# Side-chain replacements in a minibinder against a phosphate-binding protein

The target is the phosphate ABC transporter substrate-binding protein from Roseateles.

Target sequence: MNNVKTSTRGLLAALALLGLHTGATAAEWVLVASAKSSMRSLDMATAESLYMGKTSDLPGIGAVAIHDLPEGNAVRDAFYQETSNKNASAMKAYWSRMIFTGKGQPPKVVDSSAALKKALAANPAAIGYLEKSAVDASVKVLLAP

Starting minibinder sequence: MEKEKIIYELEIILDYINKDLPDYKPKFEFKIDEDGEPYILLKEKDDDIEKVFRLSLYDENFKKFIKFVLQ

Modelled complex:
Amino acid sequence: MNNVKTSTRGLLAALALLGLHTGATAAEWVLVASAKSSMRSLDMATAESLYMGKTSDLPGIGAVAIHDLPEGNAVRDAFYQETSNKNASAMKAYWSRMIFTGKGQPPKVVDSSAALKKALAANPAAIGYLEKSAVDASVKVLLAP
Amino acid sequence: MEKEKIIYELEIILDYINKDLPDYKPKFEFKIDEDGEPYILLKEKDDDIEKVFRLSLYDENFKKFIKFVLQ
Repeated sequence: MNNVKTSTRGLLAALALLGLHTGATAAEWVLVASAKSSMRSLDMATAESLYMGKTSDLPGIGAVAIHDLPEGNAVRDAFYQETSNKNASAMKAYWSRMIFTGKGQPPKVVDSSAALKKALAANPAAIGYLEKSAVDASVKVLLAP
Repeated sequence: MEKEKIIYELEIILDYINKDLPDYKPKFEFKIDEDGEPYILLKEKDDDIEKVFRLSLYDENFKKFIKFVLQ
């Protein structure tokens, strides 16, 4: 029997404890565009290629505007670990080198998931990632890990 | 960007970045050239061949690099 802090009946307490298992892992993210975008679903390799600056265009879309959350954001860390197998230090090193050698520019940083949704609404060729719980009707999911 | 401020901040920033780089990655070096002008050096080793990249204060990519590192 697990400890439960709710005042509800014991069966509901057991179900609530099962839900607590989700707190042991990295933040869940999804890659999104505006709900009004014509973008289709993307695979993990394409997301990695866009966010590492290996490609800048998608067929039928043209140039894609990619967005990051700020350094230190747990959703950002999970995104790069899962798409690119790179932690925050590796990402800083990667883009520091790319900028220094003139080989590319990092994604544009937005300050929050709310700011991301605003940027996506303004550009149907824009994408970004956010925590799964932040998904609403203003966005469509392009990739869920 | 003020030259003196950039130089002061650059030494601090490079120490910070270099400490966070994995050991297998080349480190950024602060240097002064023969005319007394500061620059950043990056040496890359690729199968025993050394490539040298340099950014002076006047390079367009210098501002982009500093802005990125400070964010």

Nothing here is measured: all structures and effects on binding are computed predictions.

## 1. Mutant I40R/F53L/V69I

Once I40R/F53L/V69I is made, the binder is predicted to grip more loosely than the starting design, which remains the incumbent. Originally, binder strand residues Ile40 and Phe53 lie against target Phe100, Phe53 also meets target Thr101, and binder Val69 only grazes the target. The mutant cannot be placed reliably. A charge beside the target's ring, or the loss of an aromatic partner for it, may be responsible.

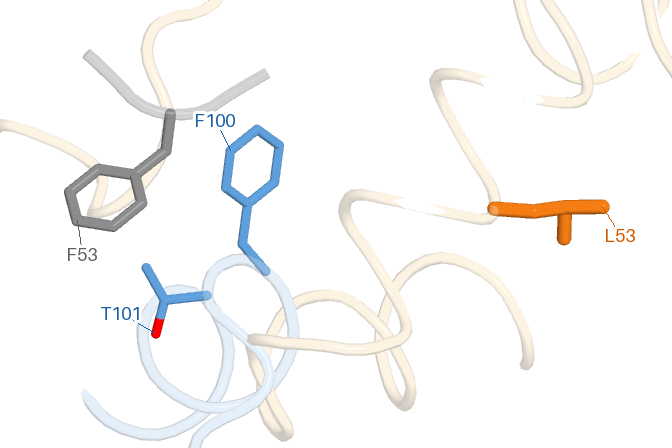
F53L, overlaid on the earlier pose near target Phe100 and Thr101, with the old side chain gray, the new orange and target residues blue. Only one of the repeated predictions is pictured each time, with dashes for its possible hydrogen bonds; only those that persist from model to model count as bonds in the text.

## 2. Mutant L42Y/R54T

The predicted effect of L42Y/R54T is to reduce binding sharply. Binder Leu42, on strand 2, rests against target Arg97 and Phe100, whereas binder Arg54 has no stable contact. No dependable complex emerges, but a rigid tyrosine ring may be too bulky for the space that leucine fills.

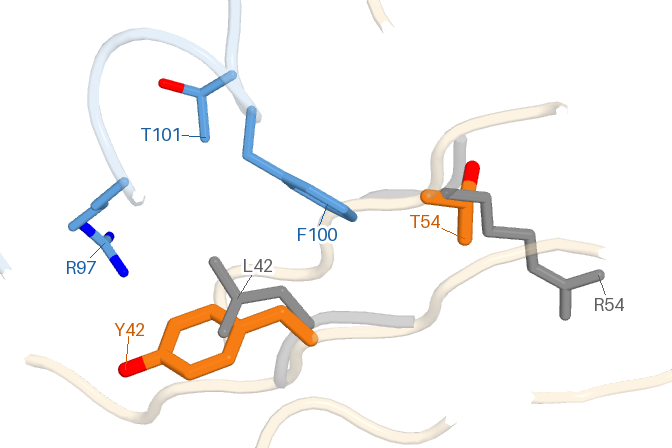
L42Y/R54T, overlaid on the earlier pose near target Arg97, Phe100 and Thr101.

## 3. Mutant L42M/F68Y

The L42M/F68Y mutant is predicted to bind more strongly and becomes the incumbent. Binder Met42 retains the contacts with target Arg97 and Phe100. On binder helix 2, Tyr68 keeps the backbone hydrogen bond to target Lys92 and the packing against Lys92, Trp95, Ser96, Ile99 and Pro106. These unchanged partners do not explain the gain, which could reflect methionine's flexibility, tyrosine's hydroxyl or both.

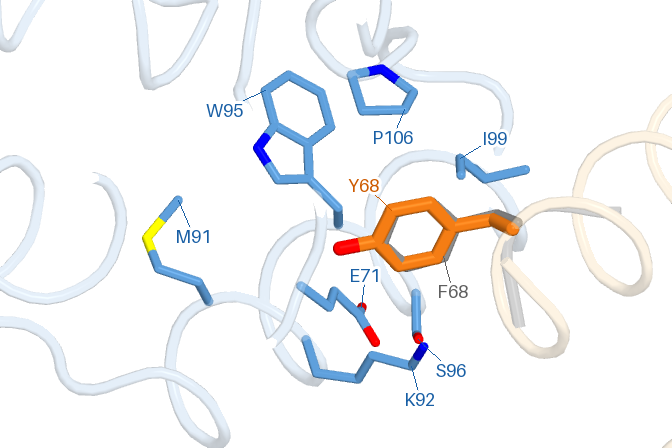
F68Y among target Lys92, Trp95, Ser96, Ile99 and Pro106.

## 4. Mutant M42L/L55V

Adding M42L/L55V should make binding much weaker. In the incumbent, binder Met42 and Leu55 both touch target Phe100; the mutant has no reliable placement. Since leucine at position 42 supports an interface in the starting design, the shorter valine on strand 3 may contribute by falling short of the ring.

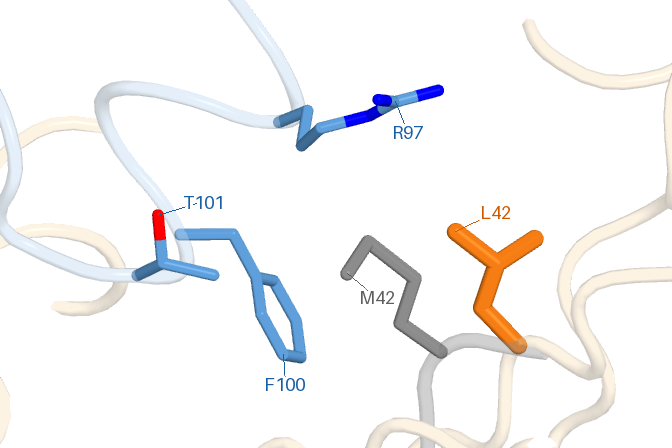
M42L, overlaid on the earlier pose near target Arg97, Phe100 and Thr101.

## 5. Mutant K19E/D20E/P26L

The predicted affinity of K19E/D20E/P26L rises far above the incumbent's, and all three replacements are kept. On binder strand 1, Pro26 only brushes target Ala93 and Arg97, whereas Leu26 settles against Ala93, a suitable nonpolar partner. Binder position 19 stays out of steady contact, and position 20 still skims target Ser89.

Nearby, binder Tyr24 gains a hydrogen bond to target Asn87 and packing against Ser89 and Ala90, while binder Phe28 loses target Ser96. Removing proline may let this segment rearrange, although no replacement is tested alone.

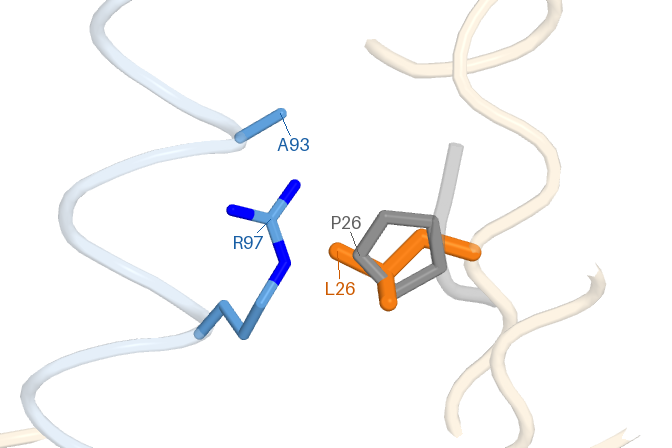
P26L beside target Ala93 and Arg97.

## 6. Mutant L41M/Y68W

L41M/Y68W yields a binder expected to grip about as firmly as the incumbent, which stands. Binder Trp68 preserves the packing of Tyr68, but trades the hydrogen bond that tyrosine now makes to the backbone of target Met91 for one to Ser96. The site thus appears to accept a larger ring. Binder position 41 remains marginal to target Phe100.

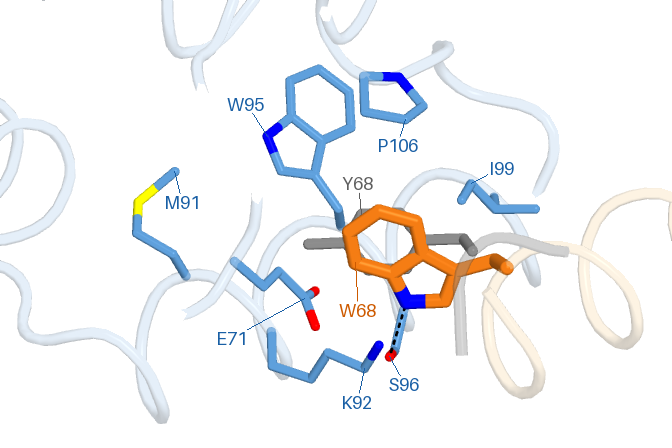
Y68W among target Met91, Lys92, Trp95, Ser96, Ile99 and Pro106.

## 7. Mutant M42Q/E44G

With M42Q/E44G in place, the binder is predicted to hold the target far more loosely. The incumbent engages target Arg97 twice, through packing by binder Met42 and a salt bridge from binder Glu44. Glutamine makes the first position polar and glycine removes the charge, perhaps also loosening strand 2. Without a trustworthy mutant complex, these reasons remain inferences.

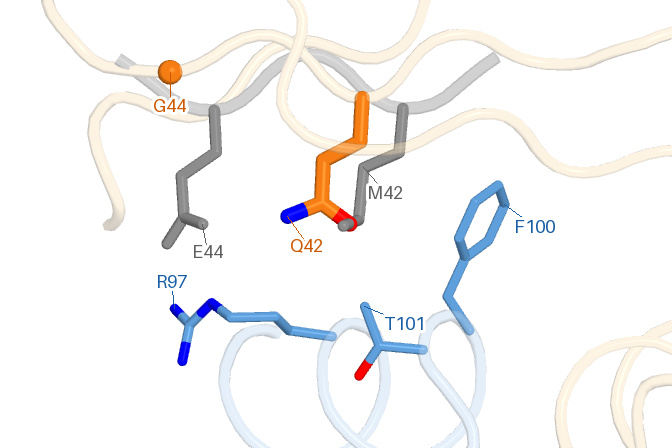
M42Q/E44G, overlaid on the earlier pose near target Arg97, Phe100 and Thr101.

## 8. Mutant Y58S/V69I

Y58S/V69I does essentially nothing to predicted binding and is not adopted. Binder loop position 58 has no lasting target contact in either form. Binder position 69 keeps its hydrogen bond to target Lys92, a backbone interaction that plausibly tolerates a slightly larger side chain.

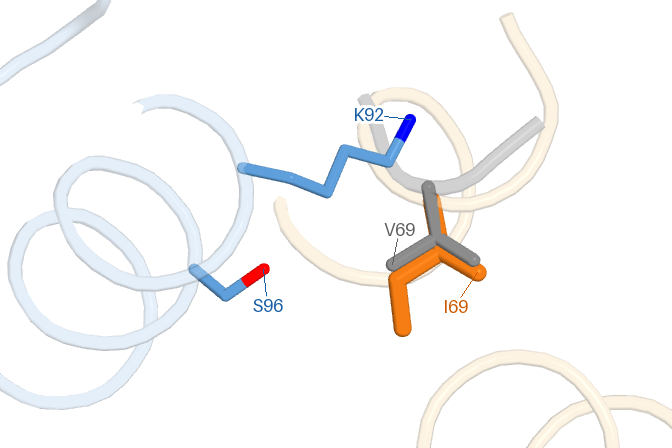
V69I beside target Lys92 and Ser96.

## 9. Mutant E44L/F53L

The E44L/F53L mutant is expected to bind much less strongly. Binder Leu44 lies against target Arg97 but cannot form glutamate's salt bridge. Binder Leu53 scarcely reaches target Phe100 and Thr101, both of which phenylalanine contacts. Either loss could matter, and renewed contact between binder Phe28 and target Ser96 evidently does not compensate.

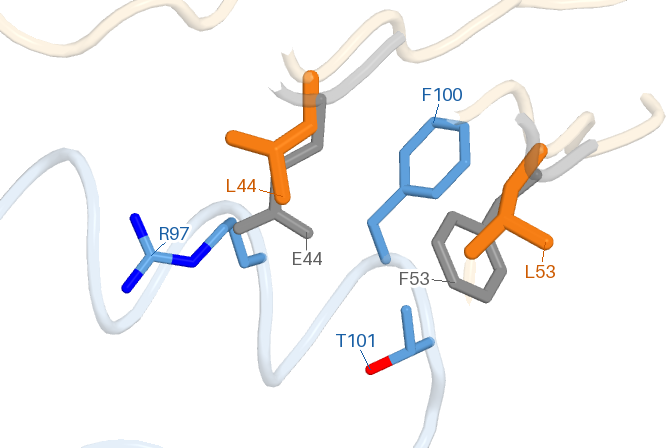
E44L/F53L beside target Arg97, Phe100 and Thr101.

## 10. Mutant L21F/F28Y/F65Y

Introducing L21F/F28Y/F65Y should weaken binding greatly. In the incumbent, binder loop residue Leu21 covers target Lys92 and Ala93, binder Phe28 and Phe65 adjoin target Phe100, and Phe65 also meets target Ser96. The mutant's placement is uncertain. All three side chains grow, so crowding is plausible, as is a cost for burying two hydroxyls.

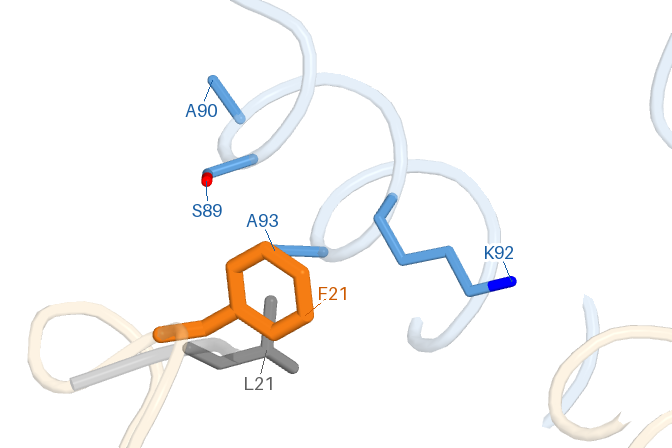
L21F beside target Ser89, Ala90, Lys92 and Ala93.

## 11. Mutant F28H/F53Y

The computed affinity of F28H/F53Y sinks far below the incumbent's. Both binder positions withdraw from target Phe100: His28 only grazes it, and Tyr53 retains just target Thr101. Binder Ile17 also loses target Lys92, and binder Tyr24 loses target Asn87 and Ser89, although binder Gln71 gains a backbone hydrogen bond to Lys92. Poorer nonpolar enclosure of Phe100 is a likely cause.

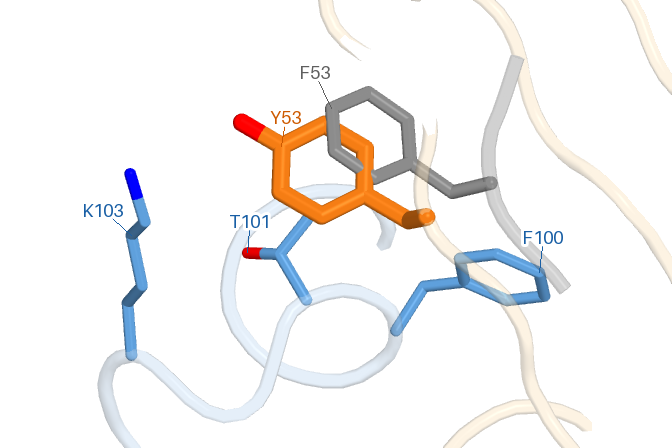
F53Y beside target Phe100, Thr101 and Lys103.

## 12. Mutant I17V/M42L/Y68F

I17V/M42L/Y68F yields a binder predicted to grip far less firmly. On binder helix 1, the shorter Val17 no longer holds target Lys92. Binder Leu42 keeps target Phe100 but loses Arg97, and binder Phe68 preserves its packing without the hydrogen bonds to target Met91 and Lys92. The mutant undoes an earlier favorable pair, so the loss cannot be assigned to valine alone.

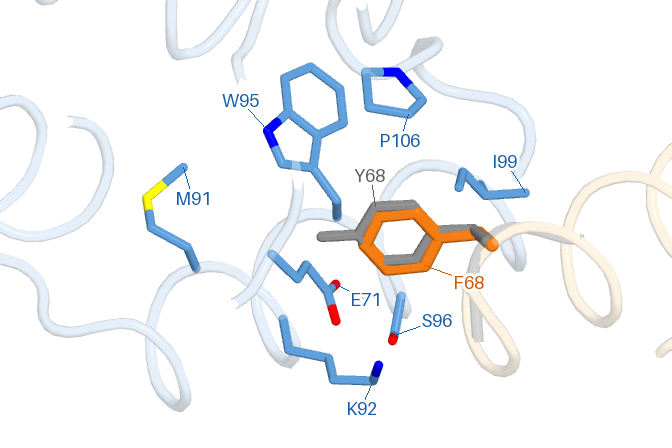
Y68F among target Met91, Lys92, Trp95, Ser96, Ile99 and Pro106.

## 13. Mutant I17N/E44Q

Once I17N/E44Q is made, the modelled grip becomes far looser. Binder Ile17 ordinarily leans on target Lys92, and binder Glu44 pairs with target Arg97. No reliable complex is available, but asparagine is presumably a poor partner for lysine's hydrocarbon stem, and glutamine preserves glutamate's size without its charge.

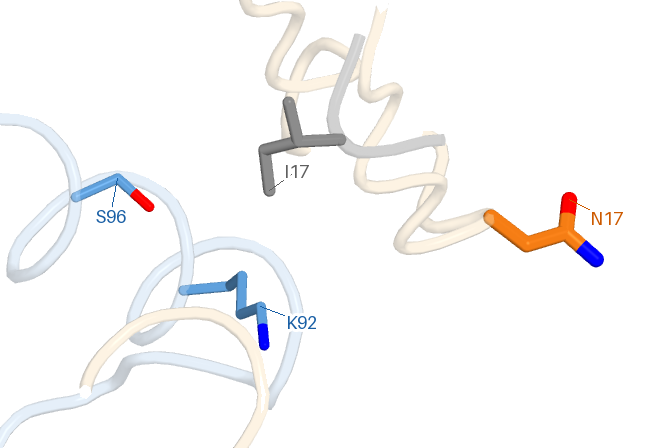
I17N, overlaid on the earlier pose near target Lys92 and Ser96.

## 14. Mutant L26K/F53Y/L55K

What L26K/F53Y/L55K does to predicted binding is reduce it severely. Binder position 26 shifts from target Ala93 to Arg97, bringing two positive side chains together. Binder Lys55 still touches target Phe100 but sets a charge beside it, while binder Tyr53 keeps only target Thr101. Binder Ile17 and Tyr24 again lose contacts. The lysines seem ill suited to these nonpolar sites.

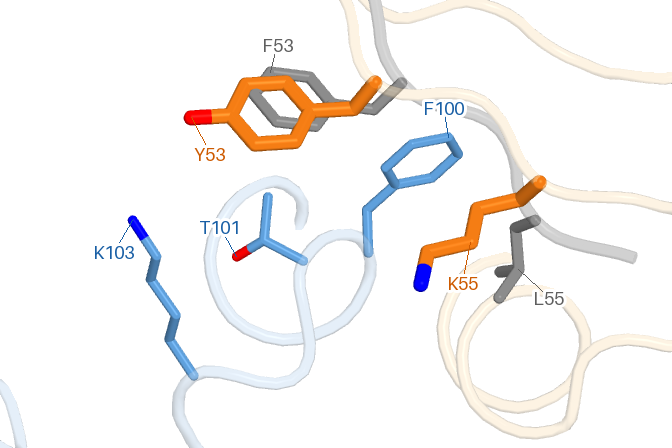
F53Y/L55K beside target Phe100, Thr101 and Lys103.

## 15. Mutant I17L/F30P

Adding I17L/F30P should make binding much tighter, and this mutant becomes the incumbent. Binder Leu17 meets target Lys92 as isoleucine does, and binder position 30, on strand 1, has no steady contact before or after.

The differences lie elsewhere. Binder Glu20 gains a salt bridge to target Lys92, though it also nears the like-charged target Glu71. Binder Pro22 gains target Ser89, while binder Tyr24 gives up target Asn87, Ser89 and Ala90. This suggests a repositioning of helix 1 and the following loop, which either replacement could cause.

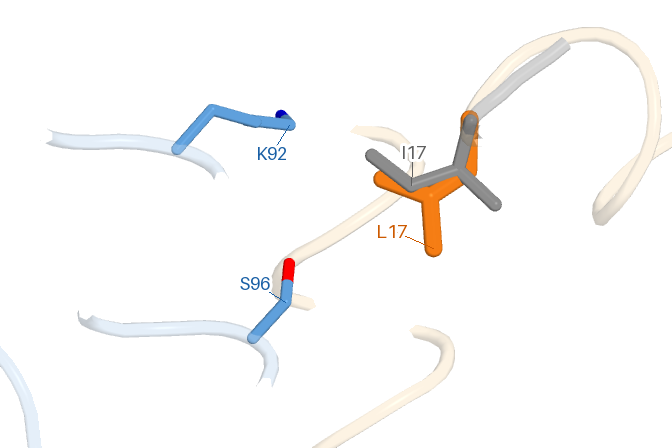
I17L beside target Lys92 and Ser96.

## 16. Mutant E44K/R54Y

The predicted affinity of E44K/R54Y falls far below the incumbent's. Binder Arg54 only skims target Phe100, whereas binder Glu44 forms the salt bridge to target Arg97. The mutant cannot be positioned with confidence, but turning that attraction into repulsion is the likelier explanation, consistent with the poor result of every mutant lacking Glu44.

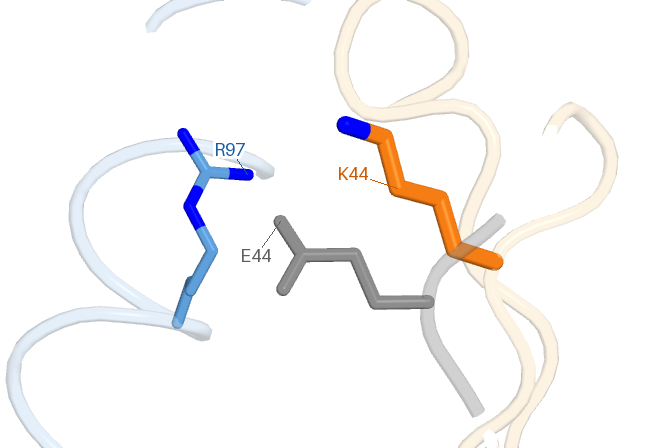
E44K, overlaid on the earlier pose near target Arg97.

## 17. Mutant L21M/L70T

L21M/L70T gives a binder expected to hold about as firmly as the incumbent, which is retained. Binder Met21 covers target Lys92 and Ala93 much as leucine does, and binder position 70 makes no steady contact. Binder Pro22 loses target Ser89 and Ala93, and binder Tyr68 loses its backbone hydrogen bond to Lys92, apparently at little net cost.

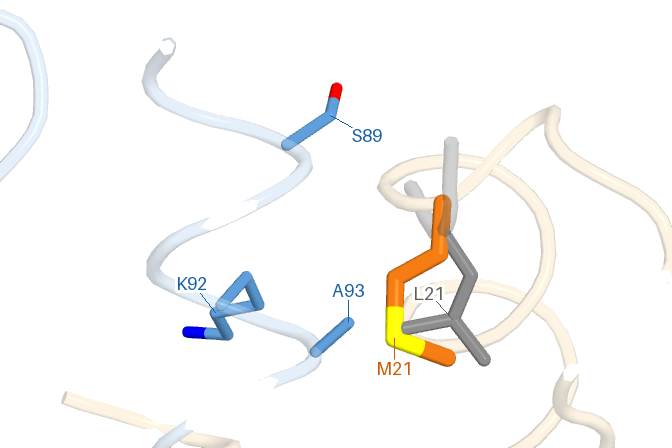
L21M beside target Ser89, Lys92 and Ala93.

## 18. Mutant L21M/F53Y

With L21M/F53Y, the binder is predicted to grip about as tightly as the incumbent, and neither replacement is kept. Binder Met21 again preserves its contacts as Pro22 loses its own. Here binder Tyr53 stays against target Phe100, unlike in mutants 11 and 14. Those losses may therefore stem from the accompanying replacements or the earlier sequence background.

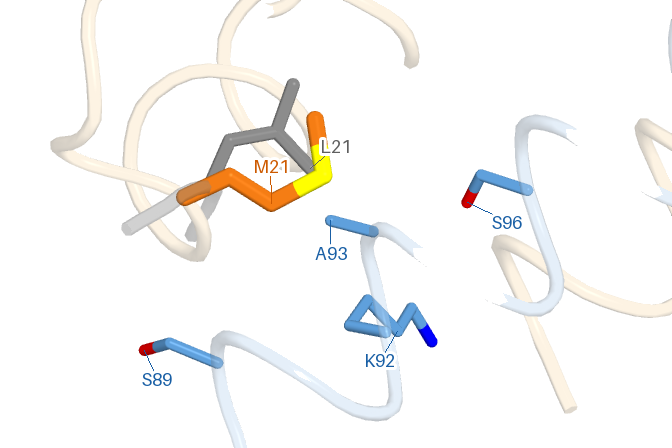
L21M beside target Ser89, Lys92, Ala93 and Ser96.

## 19. Mutant D46E/D48G

D46E/D48G leaves predicted binding essentially unchanged, and the incumbent stands. Binder positions 46, on strand 2, and 48, in the adjoining loop, make no persistent target contact in either design, which probably explains their tolerance.

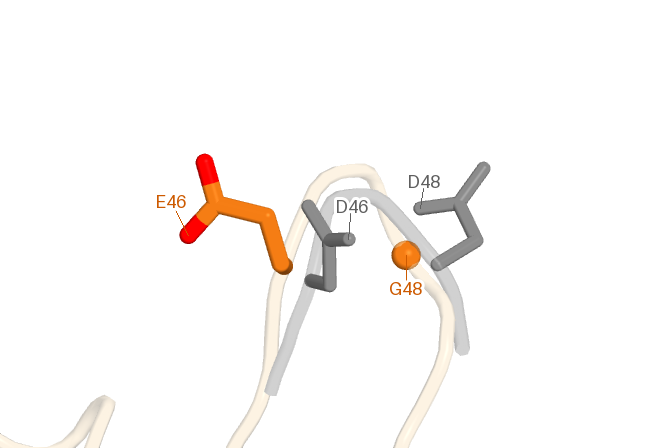
D46E/D48G, with no target residue near enough to be drawn.

## The resulting design and what the target favors

The best design is mutant 15, which carries I17L/K19E/D20E/P26L/F30P/L42M/F68Y. It has a confidently modelled interface and is predicted to bind far better than the starting design.

Final sequence: MEKEKIIYELEIILDYLNEELPDYKLKFEPKIDEDGEPYILMKEKDDDIEKVFRLSLYDENFKKFIKYVLQ

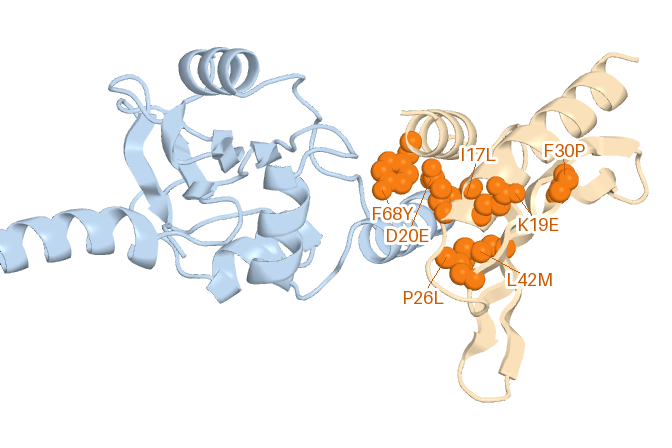
The final complex, with the target pale blue, the binder pale orange and side chains that differ from the start as orange spheres.

The predictions favor a nonpolar enclosure for target Phe100, built from binder Phe28, Ile40, Met42, Phe53, Leu55 and Phe65. Position 53 appears to need an aromatic ring, with tyrosine tolerated in one setting. Beside this cluster, target Arg97 is best served by methionine at binder position 42 and a negatively charged glutamate at 44.

A large aromatic residue at binder position 68 covers target Lys92, Trp95, Ser96, Ile99 and Pro106, with tyrosine and tryptophan faring similarly. Around target Lys92 and Ala93, the predictions favor leucines at binder positions 17, 21 and 26, accept methionine at 21, and place binder Glu20 in a salt bridge with the lysine.

They disfavor removing binder Glu44, introducing charge or shorter side chains around target Phe100, placing tyrosine or glutamine at binder position 42, enlarging positions 21, 28 and 65 together, and shortening position 17. Binder positions 46, 48, 58 and 70 tolerate the replacements tried. Because every mutant combines replacements, these preferences for individual positions remain inferences.